# Shaping a nanobody for a patch of cotton profilin

Two tryptophans, an aspartate, a glutamine and several stretches of accessible backbone make an awkward patch to bind. The aromatic rings invite hydrophobic packing, while the polar groups need hydrogen-bond partners to replace the water that a binder displaces. The target here is profilin, an actin-binding protein, from cotton (Gossypium), and the binder is a 117-residue nanobody. Every structure, gain and loss below is computed rather than measured.

Target sequence: MSWQTYVDEHLMCDIDGTGHHLTAAAIIGHDGSVWAQSSKFPQLKGNETTDIMKDFDQPGHLAPTGLHIEGVKYMVIQGEPGAVIRGKKGPGGITIKKTAQALIFGIYEEPVTPGQCNLVVERLGDYLAEQGL

Starting nanobody: QVQLAESGGGLVQPGGSLRLSCSASGGTEDINVMGWYRQAPGKQRELVASISMNESGTTNYADSVKGRFTISRDNVEKRVYLEMNNLKPEDTAVYYCNAINKEGFYWGQGTQVTVSS

Structure prediction before any mutation:
Amino acid sequence: MSWQTYVDEHLMCDIDGTGHHLTAAAIIGHDGSVWAQSSKFPQLKGNETTDIMKDFDQPGHLAPTGLHIEGVKYMVIQGEPGAVIRGKKGPGGITIKKTAQALIFGIYEEPVTPGQCNLVVERLGDYLAEQGL
Amino acid sequence: QVQLAESGGGLVQPGGSLRLSCSASGGTEDINVMGWYRQAPGKQRELVASISMNESGTTNYADSVKGRFTISRDNVEKRVYLEMNNLKPEDTAVYYCNAINKEGFYWGQGTQVTVSS
């Protein structure tokens, strides 16, 4: 199964039969290289990927400055140290799940809830981790 | 289809050194990342080290091997090496070469490393 198939069928899928979808999703290497992405996924800047990885290594790194995605600031909220970063921006937000080799991104807006985004992103991340990623 | 061939495994005493090599063939222009995983008996397969095959050459290491293991690459030939120094009995495992491209991830057959007195 290709990385693009994971993005298209497992991240951008209809959530729980609601007819709702994430706004954007991607699977990105720890070095910032894009393995696959949805058509509207933001283009991360080099420093943004580095800061995300630093927060996974040193939880709390992003809290003072916020999480920036193509320059757009998200307020960092309760995540899972070393494993999941979560951000909030108005009626939307972002979940970033780290695996051994990848970062899995999900971006949502209303009517998708934070919990729905977390579920979709983190389940794929856990599955890929079980496969060795 | 990317095909991976590992070599360099063997039996070594604690404190010794080994150098693993892995070559990739078939579809190699697409490879983004290469690296090494290991699996000890009764344990989950774990990442040991990885290296970006793009211009960055960024490396990543498991905490348990930092300062003892070094990953390096020949990006033209799509080869990676793992220099393992100051080996410990806990490093005993099957070591697998890994490659990641846009179509997925690939594994080699594995090479046994045994650290025992």

Numbering is sequential along each chain and follows no antibody scheme. In the starting model, the nanobody's CDR3 loop lies against profilin's Trp3 and Trp35, CDR2 meets profilin's Asp31, and framework residues reach profilin's Gln101. Each candidate makes substitutions in the running best, initially this nanobody, and is compared with it.

## 1. Thr58Asn

Thr58Asn, in CDR2, gives a predicted loss. Threonine packs against profilin's Asp31, whereas asparagine only grazes it. A polar amide seems a poor replacement for threonine's small nonpolar surface.

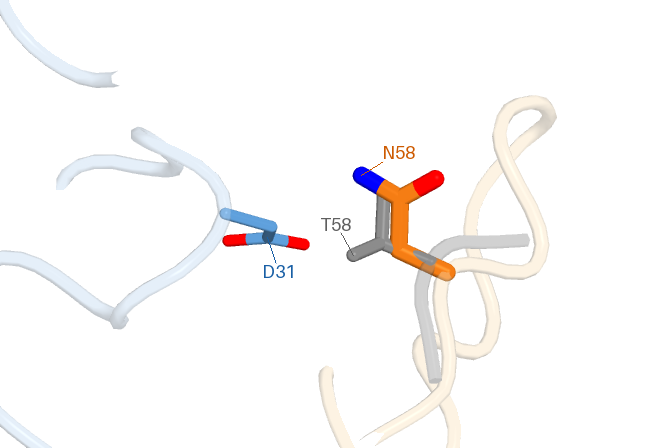
Thr58Asn beside Asp31, with the old side chain in gray, the new one in orange and target residues in blue. Throughout, dashed lines are the polar contacts of just the one model drawn; only those that persist from model to model count as bonds in the text.

## 2. Lys102Leu

In CDR3, Lys102Leu brings a large predicted loss. Lysine donates a hydrogen bond to the backbone of target Val34, which leucine's side chain cannot do. Leucine packs on target Trp35, and binder residues 102 and 104 form backbone hydrogen bonds to target Trp3, but these apparently fail to compensate.

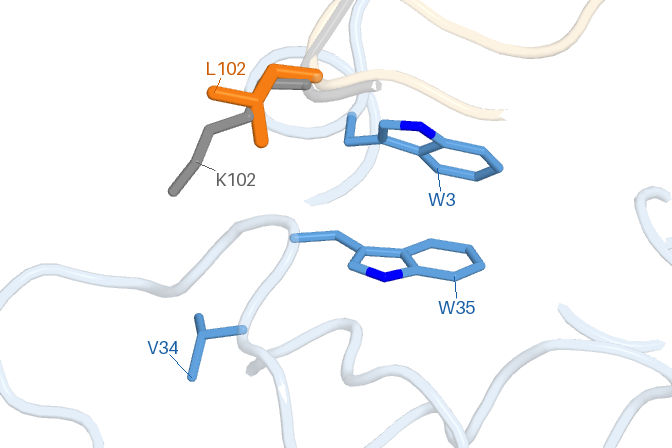
Lys102Leu with target Trp3, Val34 and Trp35.

## 3. Thr58Leu

Thr58Leu produces a predicted gain and becomes the running best. Leucine keeps the packing on target Asp31, and the binder's Ser52 now packs there too. Even beside a charged residue, position 58 seems to benefit from more nonpolar surface.

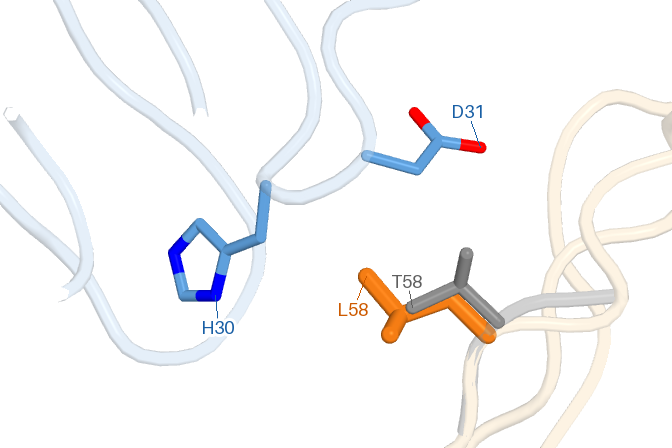
Thr58Leu near target His30 and Asp31.

## 4. Asn32Asp, Gly104Gln and Phe105Tyr

Together, Asn32Asp in CDR1 and Gly104Gln and Phe105Tyr in CDR3 cause a large predicted loss. Previously, Phe105 packs on target Trp3, Gln131 and Leu133, while the other two make only glancing contact. The candidate cannot be placed reliably on profilin, so the cause stays unresolved.

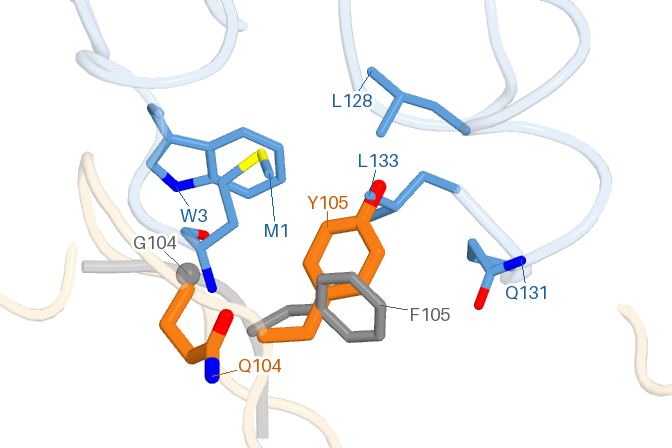
Phe105Tyr and Gly104Gln, laid onto the earlier design's pose, near target Trp3, Gln131 and Leu133.

## 5. Gly104Asn

On its own, Gly104Asn registers a predicted loss. Glycine brushes target Trp3, and asparagine brushes Trp3 and Met1, so contacts explain little. The loop may need glycine's backbone freedom.

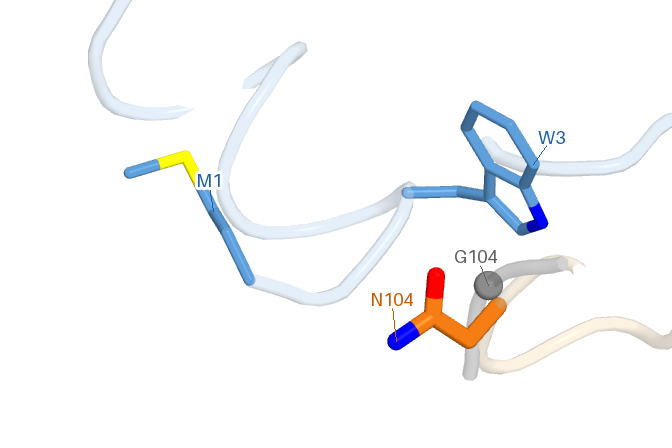
Gly104Asn beside target Met1 and Trp3.

## 6. Ser52Tyr

A predicted loss follows Ser52Tyr in CDR2. Tyrosine packs along target Gly29, His30 and Asp31 and hydrogen-bonds to the backbones of His30 and Gln101. However, serine's hydrogen bond to Asp31 disappears, as does the packing of binder Tyr37 on target Gln101. A small hydroxyl placed at the carboxylate may be worth more than the broader contact.

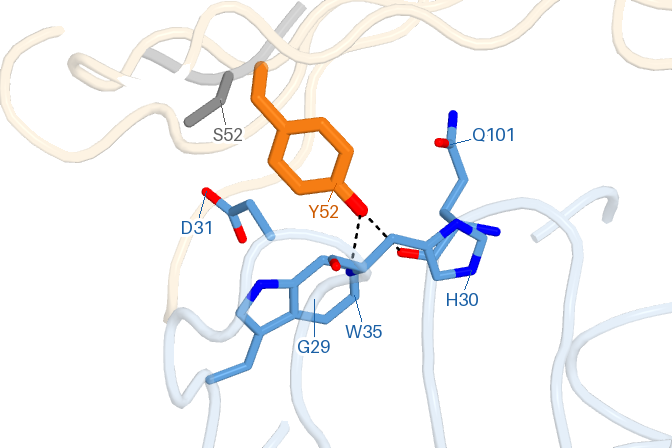
Ser52Tyr with target Gly29, His30, Asp31 and Gln101.

## 7. Ser52Lys, Ile100Gln and Phe105Leu

Combining Ser52Lys, Ile100Gln and Phe105Leu leads to a large predicted loss. The original residues supply a hydrogen bond to target Asp31 and packing around both tryptophans. No dependable binding arrangement emerges for the candidate, and the three effects cannot be separated.

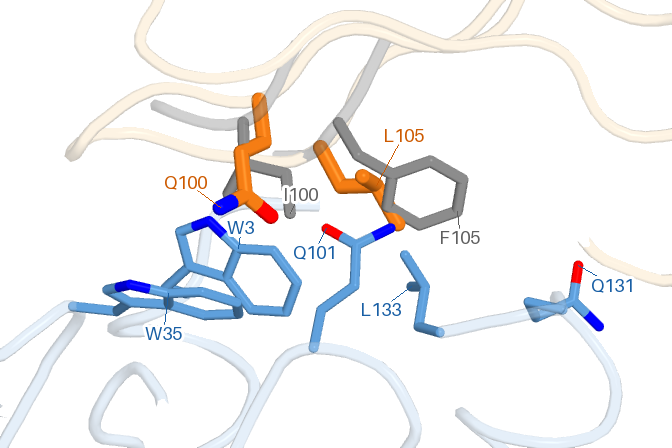
Ile100Gln and Phe105Leu near target Trp3, Trp35, Gln101 and Leu133.

## 8. Lys102Pro

Lys102Pro comes out as a predicted loss. In the running best, Lys102 makes a backbone hydrogen bond with target Trp3, and proline retains it, although binder Tyr37 stops packing on target Gln101. Like leucine, proline lacks a flexible, charged tip, which may be what this position prefers.

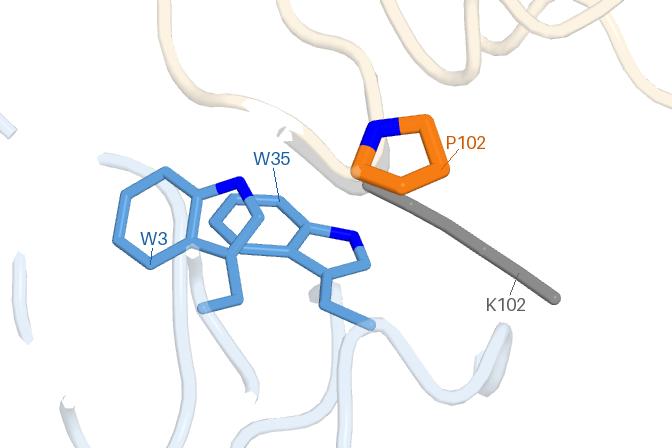
Lys102Pro beside target Trp3 and Trp35.

## 9. Ile100Met

With Ile100Met, in CDR3, the predicted loss is large. Methionine keeps isoleucine's packing on target Trp3, Trp35 and Gln101, and adds Leu133. Elsewhere, binder Asn98 loses its hydrogen bond to Gln101, and binder Ser52 its packing on Asp31. Isoleucine's compact, branched shape may seat the nanobody better than a longer, flexible chain.

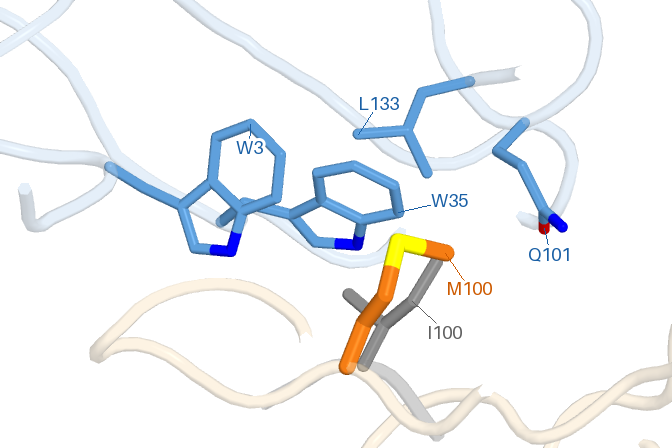
Ile100Met among target Trp3, Trp35, Gln101 and Leu133.

## 10. Asn32Leu

Asn32Leu yields a predicted gain and joins Leu58 in the running best. Asparagine only skims target Ser33 and Trp35, while leucine packs on Trp35. Covering the indole ring with hydrocarbon plausibly outweighs the packing that binder Tyr37 loses on target Gln101.

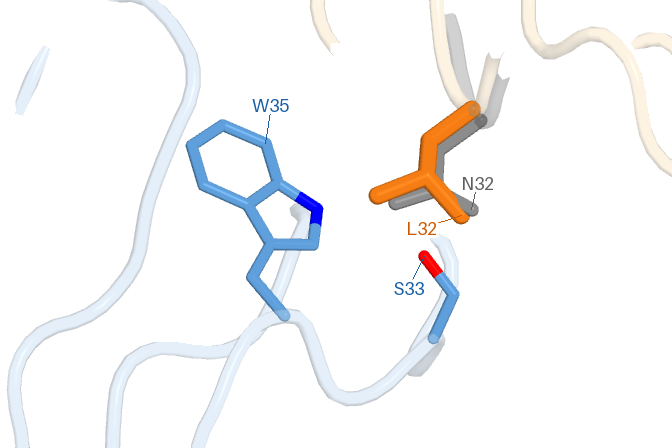
Asn32Leu next to target Ser33 and Trp35.

## 11. Leu32Tyr, Ser52Thr and Gly104Arg

Leu32Tyr, Ser52Thr and Gly104Arg add up to a large predicted loss. Tyrosine still packs on target Trp35, and arginine, like glycine, hardly meets the target. Threonine packs on target Asp31 but lacks serine's hydrogen bond. That missing bond and the replaced glycine are both plausible causes.

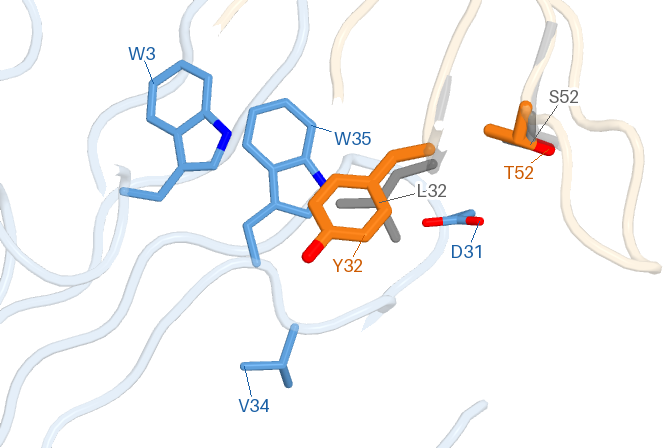
Leu32Tyr and Ser52Thr with target Asp31 and Trp35.

## 12. Leu32Tyr, Met53Leu and Asn101Thr

The combination of Leu32Tyr, Met53Leu and Asn101Thr is predicted to be neutral, so the running best stays. Tyrosine preserves the packing on target Trp35, position 53 makes no lasting contact either way, and threonine keeps the backbone hydrogen bond to target Trp3. This suggests that Tyr32 was not the main problem in the previous candidate.

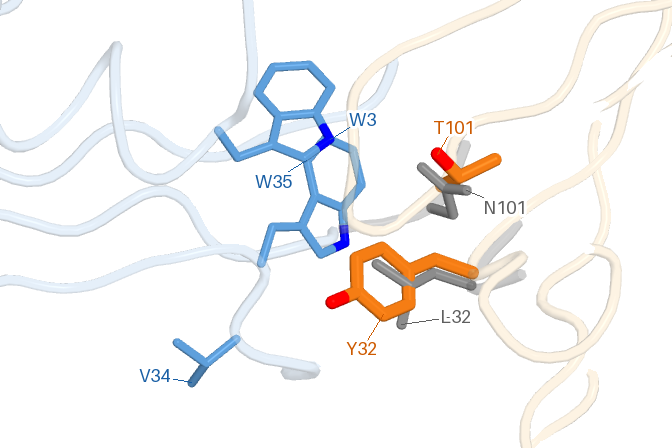
Leu32Tyr and Asn101Thr near target Trp3, Val34 and Trp35.

## 13. Lys102Arg

Lys102Arg makes essentially no predicted difference and is not kept. Lysine now touches profilin only lightly, whereas arginine hydrogen-bonds to the backbone of target Val34. The bond brings no evident advantage, but a long, positive side chain appears to be tolerated.

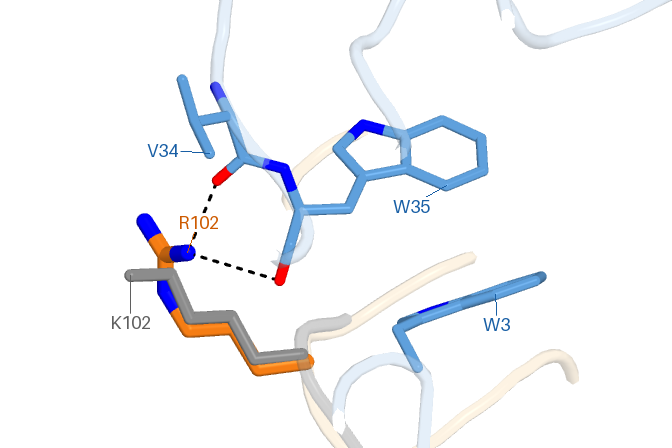
Lys102Arg with target Trp3, Val34 and Trp35.

## 14. Asn101Asp

Asn101Asp is also neutral in the prediction, leaving the running best in place. Both residues hydrogen-bond to target Trp3 through their own backbone, which probably explains why the added charge matters little.

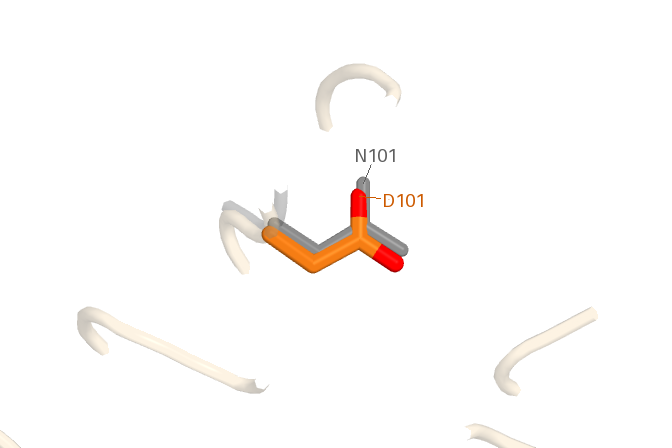
Asn101Asp, with no target residue close enough to be drawn.

## 15. Leu32Ile, Asn54Arg and Gly104Val

A large predicted loss accompanies Leu32Ile, Asn54Arg and Gly104Val. Isoleucine still packs on target Trp35, and valine remains peripheral. Despite its opposite charge, arginine loses asparagine's hydrogen bond to target Asp31, though binder Ser56 picks one up. No single substitution can be blamed, but once again a candidate without Gly104 fares poorly.

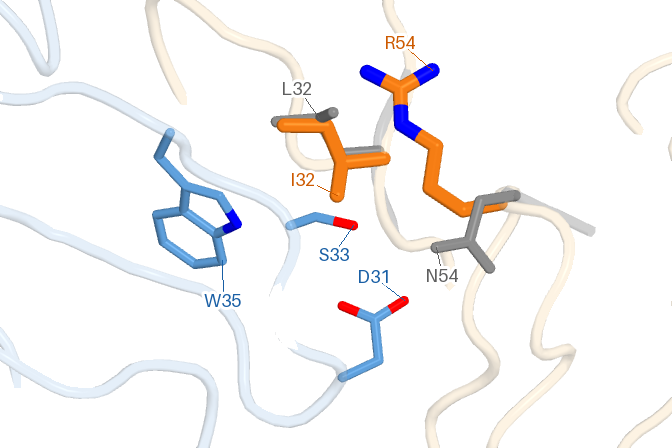
Leu32Ile and Asn54Arg near target Asp31, Ser33 and Trp35.

## 16. Asn54Ser, Lys102Arg and Phe105Pro

Asn54Ser, Lys102Arg and Phe105Pro deliver a predicted gain, and all three enter the running best. Serine keeps the hydrogen bond to target Asp31, arginine bonds to the backbone of target Val34, and binder Leu58 adds packing on target His30. Proline retains phenylalanine's packing on target Trp3 and Leu133, drops Gln131, and may stiffen the loop. Arginine alone was neutral, so the gain probably involves the other substitutions, separately or in combination.

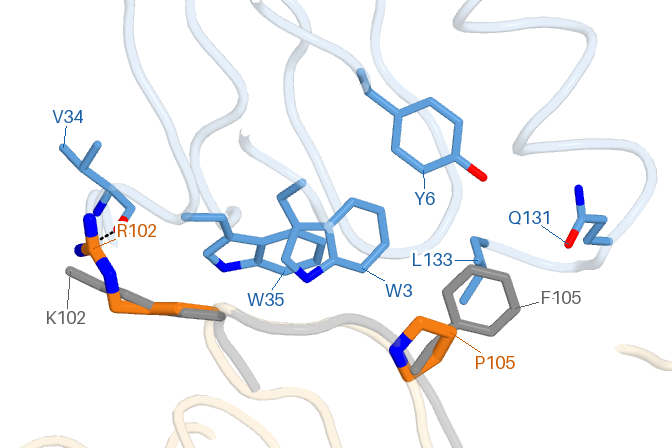
Phe105Pro and Lys102Arg with target Trp3, Val34, Gln131 and Leu133.

## 17. Pro105Met

Pro105Met results in a predicted loss. Methionine keeps the packing on target Trp3 and Leu133 and adds Gly132, while binder Ser50 and Ser56 gain hydrogen bonds. The contacts do not account for the outcome, though proline's rigidity might.

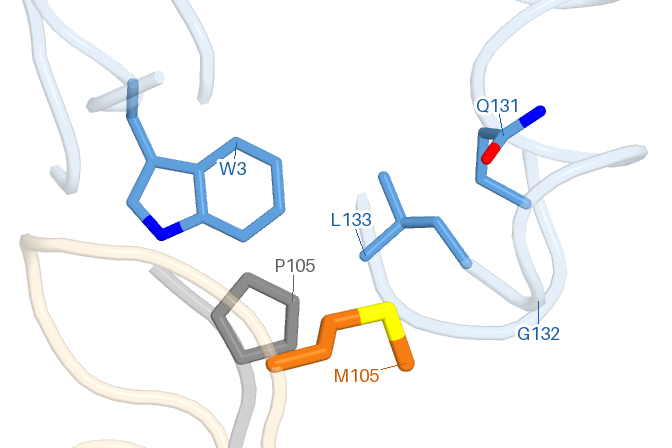
Pro105Met beside target Trp3, Gln131, Gly132 and Leu133.

## What this target wants

The overall best is candidate 16, carrying Asn32Leu, Asn54Ser, Thr58Leu, Lys102Arg and Phe105Pro. It shows a large predicted gain over the start, and its interface is modelled with confidence.

Final nanobody: QVQLAESGGGLVQPGGSLRLSCSASGGTEDILVMGWYRQAPGKQRELVASISMSESGLTNYADSVKGRFTISRDNVEKRVYLEMNNLKPEDTAVYYCNAINREGPYWGQGTQVTVSS

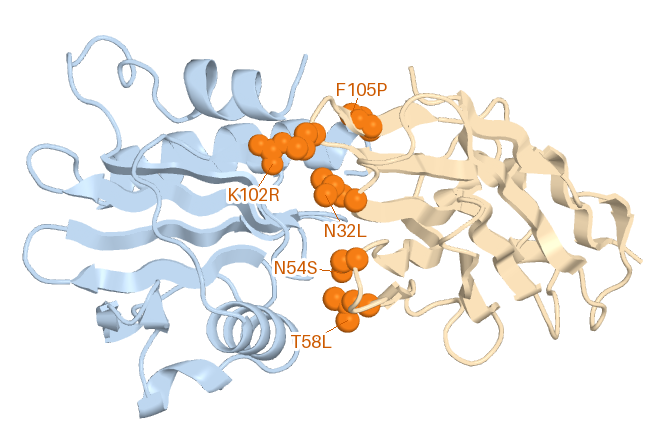
The final complex, with profilin in pale blue, the nanobody in pale orange and the substituted side chains as orange spheres.

The predictions favor nonpolar cover for profilin's tryptophans: leucine at binder position 32 against Trp35, isoleucine at 100 against both rings, and proline at 105 against Trp3 and Leu133. Around profilin's Asp31, they favor small hydrogen-bond donors at 52 and 54, with leucine packing alongside at 58. Position 102 does best with lysine or arginine, while 101 works through its backbone and appears more forgiving.

The binder's Tyr37 and Asn98 hydrogen-bond to target Gln101, and its Leu47 packs there, although none of these was varied. The predictions argue against replacing Gly104, putting bulk at 52 or asparagine at 58, and using methionine at 100 or 105. Several such candidates touch more of profilin and still fare worse, so extra contact alone is a poor reason to keep a substitution.